Fitting an antibody to a charged and hydrophobic patch of a heavy-metal-associated domain

A surface that mixes lysines with isoleucines, a tyrosine and a proline poses a double problem: a binder must accommodate positive charges that prefer water while covering the greasy side chains beside them. Here that surface belonged to a heavy-metal-associated domain-containing protein from Aureivirga, and the binder was an antibody Fv. All structures and effects on binding were computed predictions, plausible perhaps, but never measured.

Target sequence: MKIQYFFILIFASLFFSCQSKETKPKETIKTEKQQTGIVQKTYKLDQFKQSCCIKIVDYSLKKIDGLEKIEADVKNQTLSVWYDSSKCDEAKIQEAINKTPYKIVK

Starting antibody: VH: EVKLHQSGAELVNPGASVKISCKAPGYLSRWTFIEWVKQRPGHGLEWIGEIWTDNGKTNYNEKFKDKATFTADTSSNTAYMQLSSLTSDDSAVYYCAKDNMRYWGQGTTVTVSS VL: DIELTQSPSSMYASLGERVTITCKASQDVFIYLNWFQQKPGKSPKTLIYHSDNLEDGVPSRFSGSGSGQDYSLIISSLEFEDMGIYYCLQIYGDPLTFGGGTKLELK

Backbone model:
Amino acid sequence: MKIQYFFILIFASLFFSCQSKETKPKETIKTEKQQTGIVQKTYKLDQFKQSCCIKIVDYSLKKIDGLEKIEADVKNQTLSVWYDSSKCDEAKIQEAINKTPYKIVK
Amino acid sequence: EVKLHQSGAELVNPGASVKISCKAPGYLSRWTFIEWVKQRPGHGLEWIGEIWTDNGKTNYNEKFKDKATFTADTSSNTAYMQLSSLTSDDSAVYYCAKDNMRYWGQGTTVTVSS
Amino acid sequence: DIELTQSPSSMYASLGERVTITCKASQDVFIYLNWFQQKPGKSPKTLIYHSDNLEDGVPSRFSGSGSGQDYSLIISSLEFEDMGIYYCLQIYGDPLTFGGGTKLELK
Repeated sequence: MKIQYFFILIFASLFFSCQSKETKPKETIKTEKQQTGIVQKTYKLDQFKQSCCIKIVDYSLKKIDGLEKIEADVKNQTLSVWYDSSKCDEAKIQEAINKTPYKIVK
Repeated sequence: EVKLHQSGAELVNPGASVKISCKAPGYLSRWTFIEWVKQRPGHGLEWIGEIWTDNGKTNYNEKFKDKATFTADTSSNTAYMQLSSLTSDDSAVYYCAKDNMRYWGQGTTVTVSS
Repeated sequence: DIELTQSPSSMYASLGERVTITCKASQDVFIYLNWFQQKPGKSPKTLIYHSDNLEDGVPSRFSGSGSGQDYSLIISSLEFEDMGIYYCLQIYGDPLTFGGGTKLELK
């Protein structure tokens, strides 16, 4: 089940064809690195130790369009999220998490 | 507007078990967890615990961990609570709720005959 | 466990009156406190979630406020349909716990 959410090819690194045509020239700056589909990110959250913490973070996140799934591991204090990068970005997700008591640890 | 649908009232003998169902609407099934609540006259409301219907993970109030057992059927968006070894203290209205108790079922009355 | 103390336990109020019901938590619940109404023989109906968010379909005369340990439910102008029992619920800590209720009756 979870593996189907790993379209991260984000790597650092695809081809930067910045100067050629195949590009979509004008489009945007892109790059090359097109990220389409579902992106996964994992955060460590401070004090994220109980089931109630999961529900609080879940509630803050559920109104974000494009967020498909979350998975919590309170034993390790981590939260994984899967989102459609065409509908929302990571900054919106991080903002919603950081509005809860369970702040993202850097 | 959004309603959870619970199974009907139960009249049961002491020492028996009962299983209550709670069906959630399909459009609320994403990140679904179902919470269970007991209400007795004169005793207020008590949180029994919860189950995540997608993966079956449970969390029980310690007071109820030997009384209640939660299961779920993800294909039908239905959660279940089984109450075991029933006594007169288990006579109550039982609610399921969703989304941190923002949406409630209609309640299921369990009566344990004496 | 986090205890919630509601005040008053019961009250009488007149139509059109402003009603305030309070809920004090035994520790900080960080705005994770809900209010719901229950009429006799009926299931609970959530009014306010996370201290001050009005649930869809709930009349705008209902509002909530508070943070930390001190929370309030306010009915700006009481209507006949508002009679019933009001409960607070904290969803910050396990086990989830409820206030003892406030019975609101017409004067």

Antibody residues carry H: for the heavy chain or L: for the light chain, and target residues have no prefix. Numbering runs sequentially along each chain and follows no antibody convention.

In the starting model, H:E35 and H:E50 formed salt bridges with K55, and H:D99 formed one with K62. H:W31, H:F33 and H:W52 lay against a target helix and the neighbouring strand, while light-chain aromatics met I56, Y59 and P101. Each new design was built from the running best and compared with it.

The first design carried H:N100Y, which was predicted to weaken affinity. The asparagine in CDR-H3 had only grazed K55 and Y59, and with tyrosine there was no reliable model of the complex. A bulky, rigid ring may have been hard to fit beside the helix. The starting antibody remained the running best.

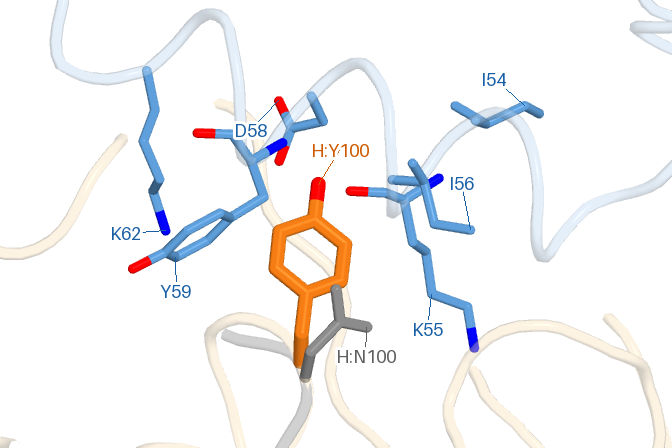
H:N100Y laid onto the earlier pose near K55, D58 and Y59, with the old side chain gray, the new one orange and target residues blue. Here and below, any dashes link polar atoms that lie close in one sampled model; the description keeps to bonds found in a majority of the models.

For H:F33Y with L:Y92L, the predicted verdict was essentially unchanged binding. In CDR-H1, tyrosine rested on K55 as phenylalanine had. In CDR-L3, leucine only brushed C52, I56, P101 and Y102, whereas tyrosine had sat firmly against P101. Elsewhere, H:W52 gained contact with K55, and H:R102 approached the similarly charged K62. Gains and losses may have cancelled, and neither substitution was kept.

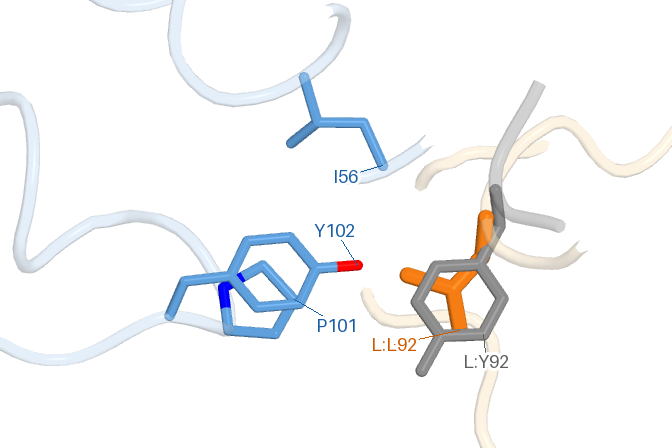
L:Y92L beside target residues I56, P101 and Y102.

What L:Y32M and L:D94V did to modelled binding was weaken it. The CDR-L1 tyrosine had covered I56 and P101, and the CDR-L3 aspartate had touched C52. This design gave up both a ring and a charge and could not be placed with confidence, so the loss could not be assigned to either. Both were dropped.

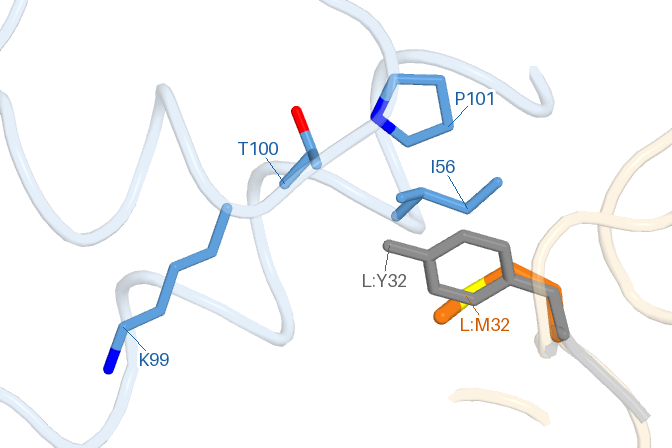
L:Y32M laid onto the earlier pose near I56, T100 and P101.

Once H:W31F was made, the predicted interaction stayed about as strong as in the running best. The CDR-H1 tryptophan had spread across D58, K62 and the stretch from L67 to I70, while phenylalanine reached only D58 and I70. Much of the larger ring's contact therefore seemed dispensable, but with no gain, tryptophan stayed.

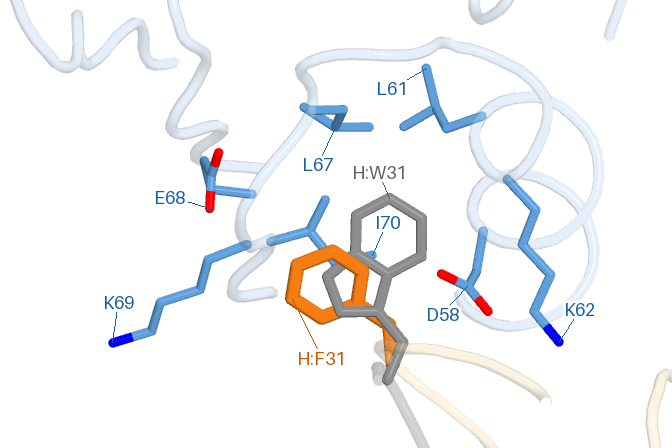
H:W31F among target residues D58, K62, L67 and I70.

There was reason to expect that H:W52L with L:D94Y made binding weaker. The CDR-H2 tryptophan had leaned on I54 and the aspartate on C52, but their replacements yielded no dependable pose. Lost hydrophobic surface at one position or added bulk at the other could have been responsible. The pair was discarded.

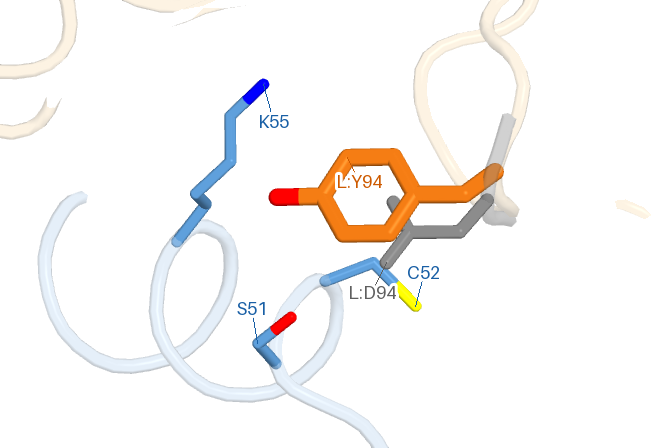
L:D94Y beside target residues S51, C52 and K55.

Set against the running best, H:N100Q came out better in predicted binding. Where asparagine had skimmed K55 and Y59, glutamine settled against Y59. The pose shifted, and framework residue L:Y49 lost its contact with that ring. An extra methylene may have improved the fit without the bulk of tyrosine. This design became the running best.

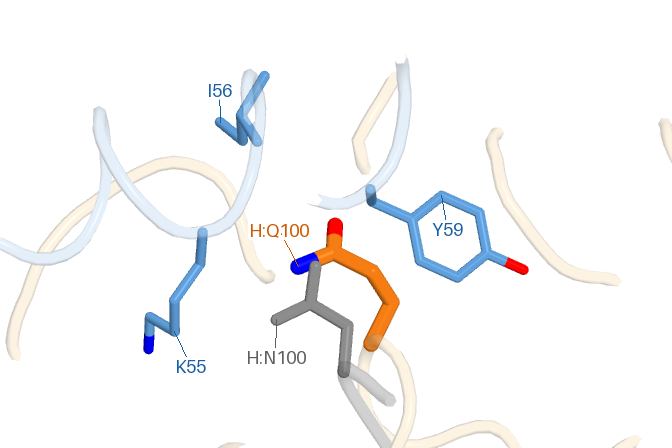
H:N100Q beside target residues K55, I56 and Y59.

The next design, L:H50R, was predicted to lower affinity. Arginine in CDR-L2 kept histidine's contact with Y59 but brought a positive charge close to K63. In the altered pose, L:Y92 reached I56 and H:E50 lost its hydrogen bond to S51. Charge repulsion was a plausible cause, and histidine was retained.

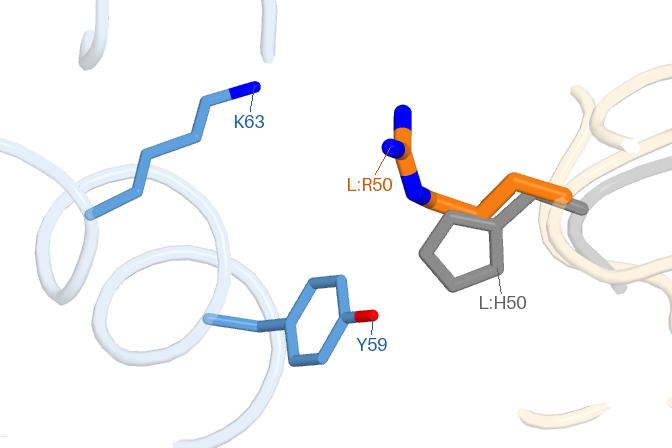
L:H50R beside target residues Y59 and K63.

The computed verdict on H:R102Y with L:Y32F was greatly reduced binding. The CDR-H3 arginine had hydrogen-bonded to Y59, and the light-chain tyrosine had lain across I56 and P101. No trustworthy pose emerged to show whether replacing the arginine or removing the hydroxyl mattered more. Neither was carried forward.

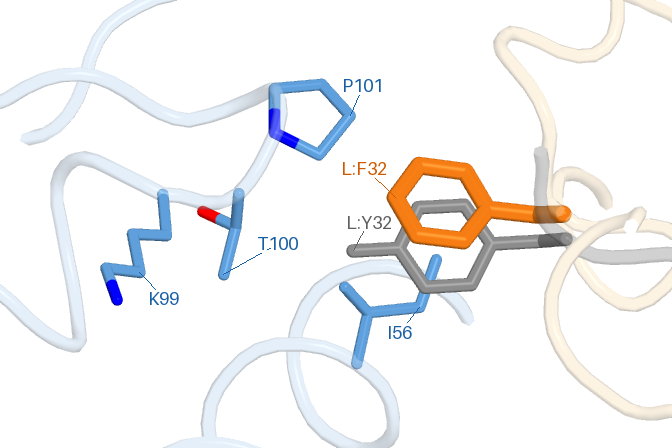
L:Y32F laid onto the earlier pose near I56, K99 and P101.

What H:E50S did to predicted binding was strengthen it. The CDR-H2 glutamate had hydrogen-bonded to S51 and lain against K55 in a salt bridge, whereas serine simply hydrogen-bonded to K55. The antibody shifted, bringing H:F33 onto I54 and H:W52 onto I70. Burying a carboxylate costs favourable contacts with water, and with H:E35 already pairing with K55, a second acid may have been worth less than closer hydrophobic packing. H:E50S joined H:N100Q in the running best.

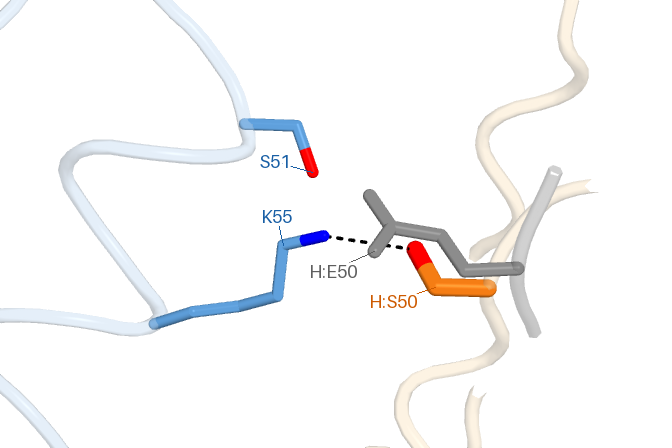
H:E50S beside target residues S51 and K55.

Once H:F33I was introduced, the modelled interaction was undermined. Phenylalanine had spanned I54, K55 and D58, but isoleucine held only K55. H:W52 traded I70 for K55, and new contacts from H:R30 to E68 did not make up the difference. Since tyrosine had been tolerated earlier in a paired design, this position seemed to suit a flat ring. Phenylalanine stayed.

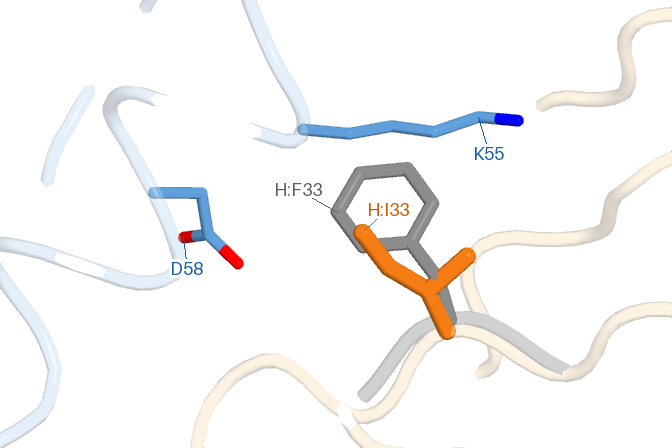
H:F33I near K55 and D58, with the old binder laid onto the new pose.

With H:W52I, there was reason to expect weaker binding. Tryptophan had by now covered I54, I70 and A72, while isoleucine found no stable contact. The pose moved, letting H:W31 touch I54 and hydrogen-bond to the I70 backbone. Isoleucine, like leucine before it, was probably too small to bridge helix and strand, and it was not kept.

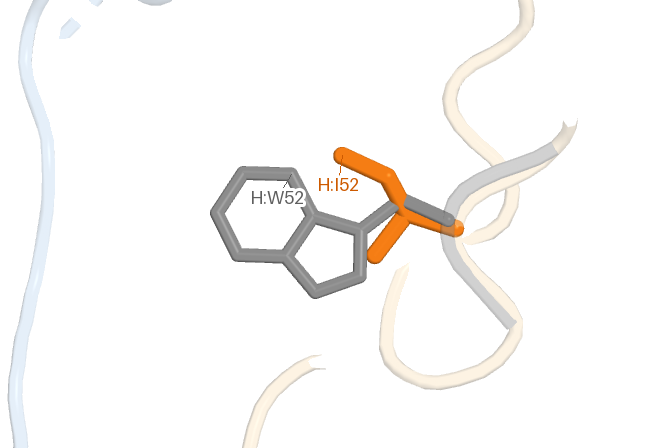
H:W52I with the old binder laid onto the new pose and no target residue close enough to draw.

Compared with the running best, the reversion H:Q100N came out worse in predicted affinity. Both amides lay against Y59 in this background, so the contacts did not explain the difference. Glutamine had nevertheless been preferred both with and without H:E50S, and it remained.

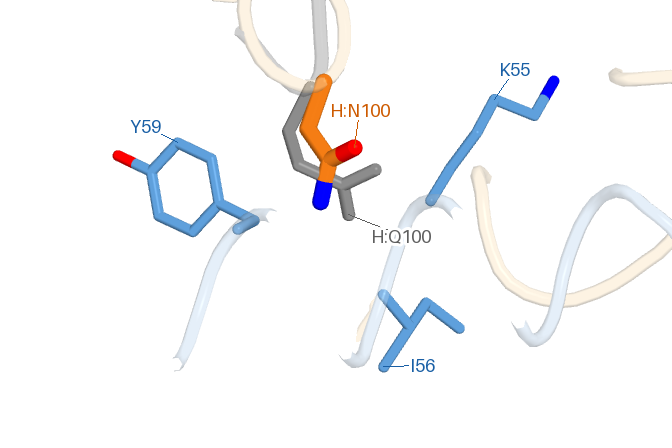
H:Q100N beside target residues K55, I56 and Y59.

L:Y32R was noted to weaken computed affinity sharply. Arginine still touched I56 but lost the tyrosine's contact with P101. Aromatic faces stack well on proline rings, and a flexible, charged chain was probably a poor replacement on this lysine-rich target. The design was set aside.

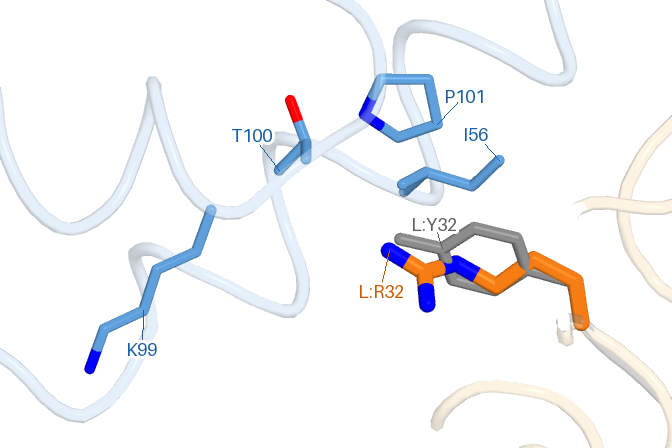
L:Y32R near I56, K99 and P101, with the old binder laid onto the new pose.

On L:F30M with L:I91L, the predicted verdict was improved binding. Methionine in CDR-L1 rested on P101 as phenylalanine had. Leucine in CDR-L3 lightly touched C52 and I56, where isoleucine had grazed only I56. These small differences did not clearly explain the gain, and neither substitution could be credited alone. Both entered the running best.

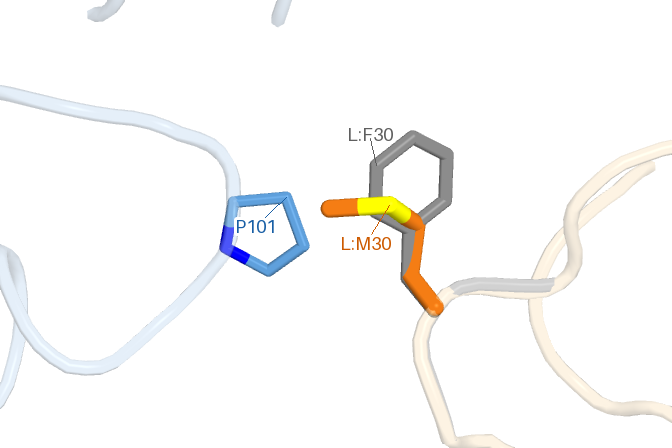
L:F30M near P101, with the old binder laid onto the new pose.

What L:E55Q did to expected binding was leave it about as it was. Neither glutamate nor glutamine at this CDR-L2 position made lasting contact with the target, which probably explained why the charge mattered little. The running best was unchanged.

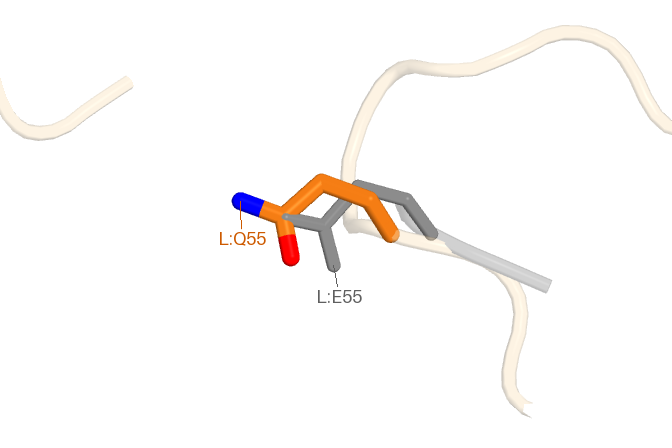
L:E55Q, with no target residue close enough to draw.

Once L:Y32S was made, the predicted interaction was severely undermined. Tyrosine had bridged I56 and P101, and the serine design had no convincing pose. Serine offered a hydroxyl without the ring, which suggested, as arginine had, that tyrosine's shape was important here. The substitution was rejected.

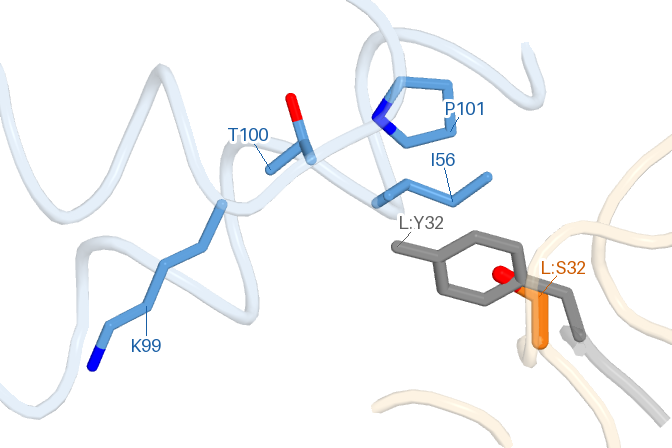
L:Y32S beside target residues I56, T100 and P101.

The best design overall combined H:E50S, H:N100Q, L:F30M and L:I91L. It had a confidently modelled interface and was predicted to bind far better than the starting antibody.

Final antibody: VH: EVKLHQSGAELVNPGASVKISCKAPGYLSRWTFIEWVKQRPGHGLEWIGSIWTDNGKTNYNEKFKDKATFTADTSSNTAYMQLSSLTSDDSAVYYCAKDQMRYWGQGTTVTVSS VL: DIELTQSPSSMYASLGERVTITCKASQDVMIYLNWFQQKPGKSPKTLIYHSDNLEDGVPSRFSGSGSGQDYSLIISSLEFEDMGIYYCLQLYGDPLTFGGGTKLELK

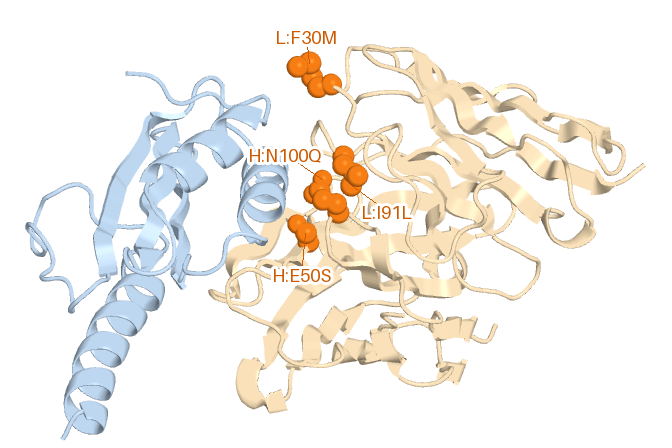
The whole final complex, with the target pale blue, the antibody pale orange and side chains that differ from the start as orange spheres.

Taken together, the predictions favoured aromatic rings at the main packing positions: L:Y32 across I56 and P101, H:F33 along I54, K55 and D58, and H:W52 between I54 and the strand from I70 to A72. H:W31 tolerated a smaller ring. Around K55, they favoured an acid, H:E35, accompanied by a small neutral hydrogen-bonding partner, H:S50. At Y59 they preferred glutamine at H:100, alongside H:R102 and L:H50, and near P101 and I56 they preferred L:M30 and L:L91 as a pair. The final model also paired H:D99 with K62 and hydrogen-bonded L:D94 to the backbone of S51 and C52, although neither aspartate was tested alone.

The predictions argued against replacing the main rings with aliphatic, small or charged side chains, against a shorter amide or a bulky ring at H:100, and against positive charge near K63.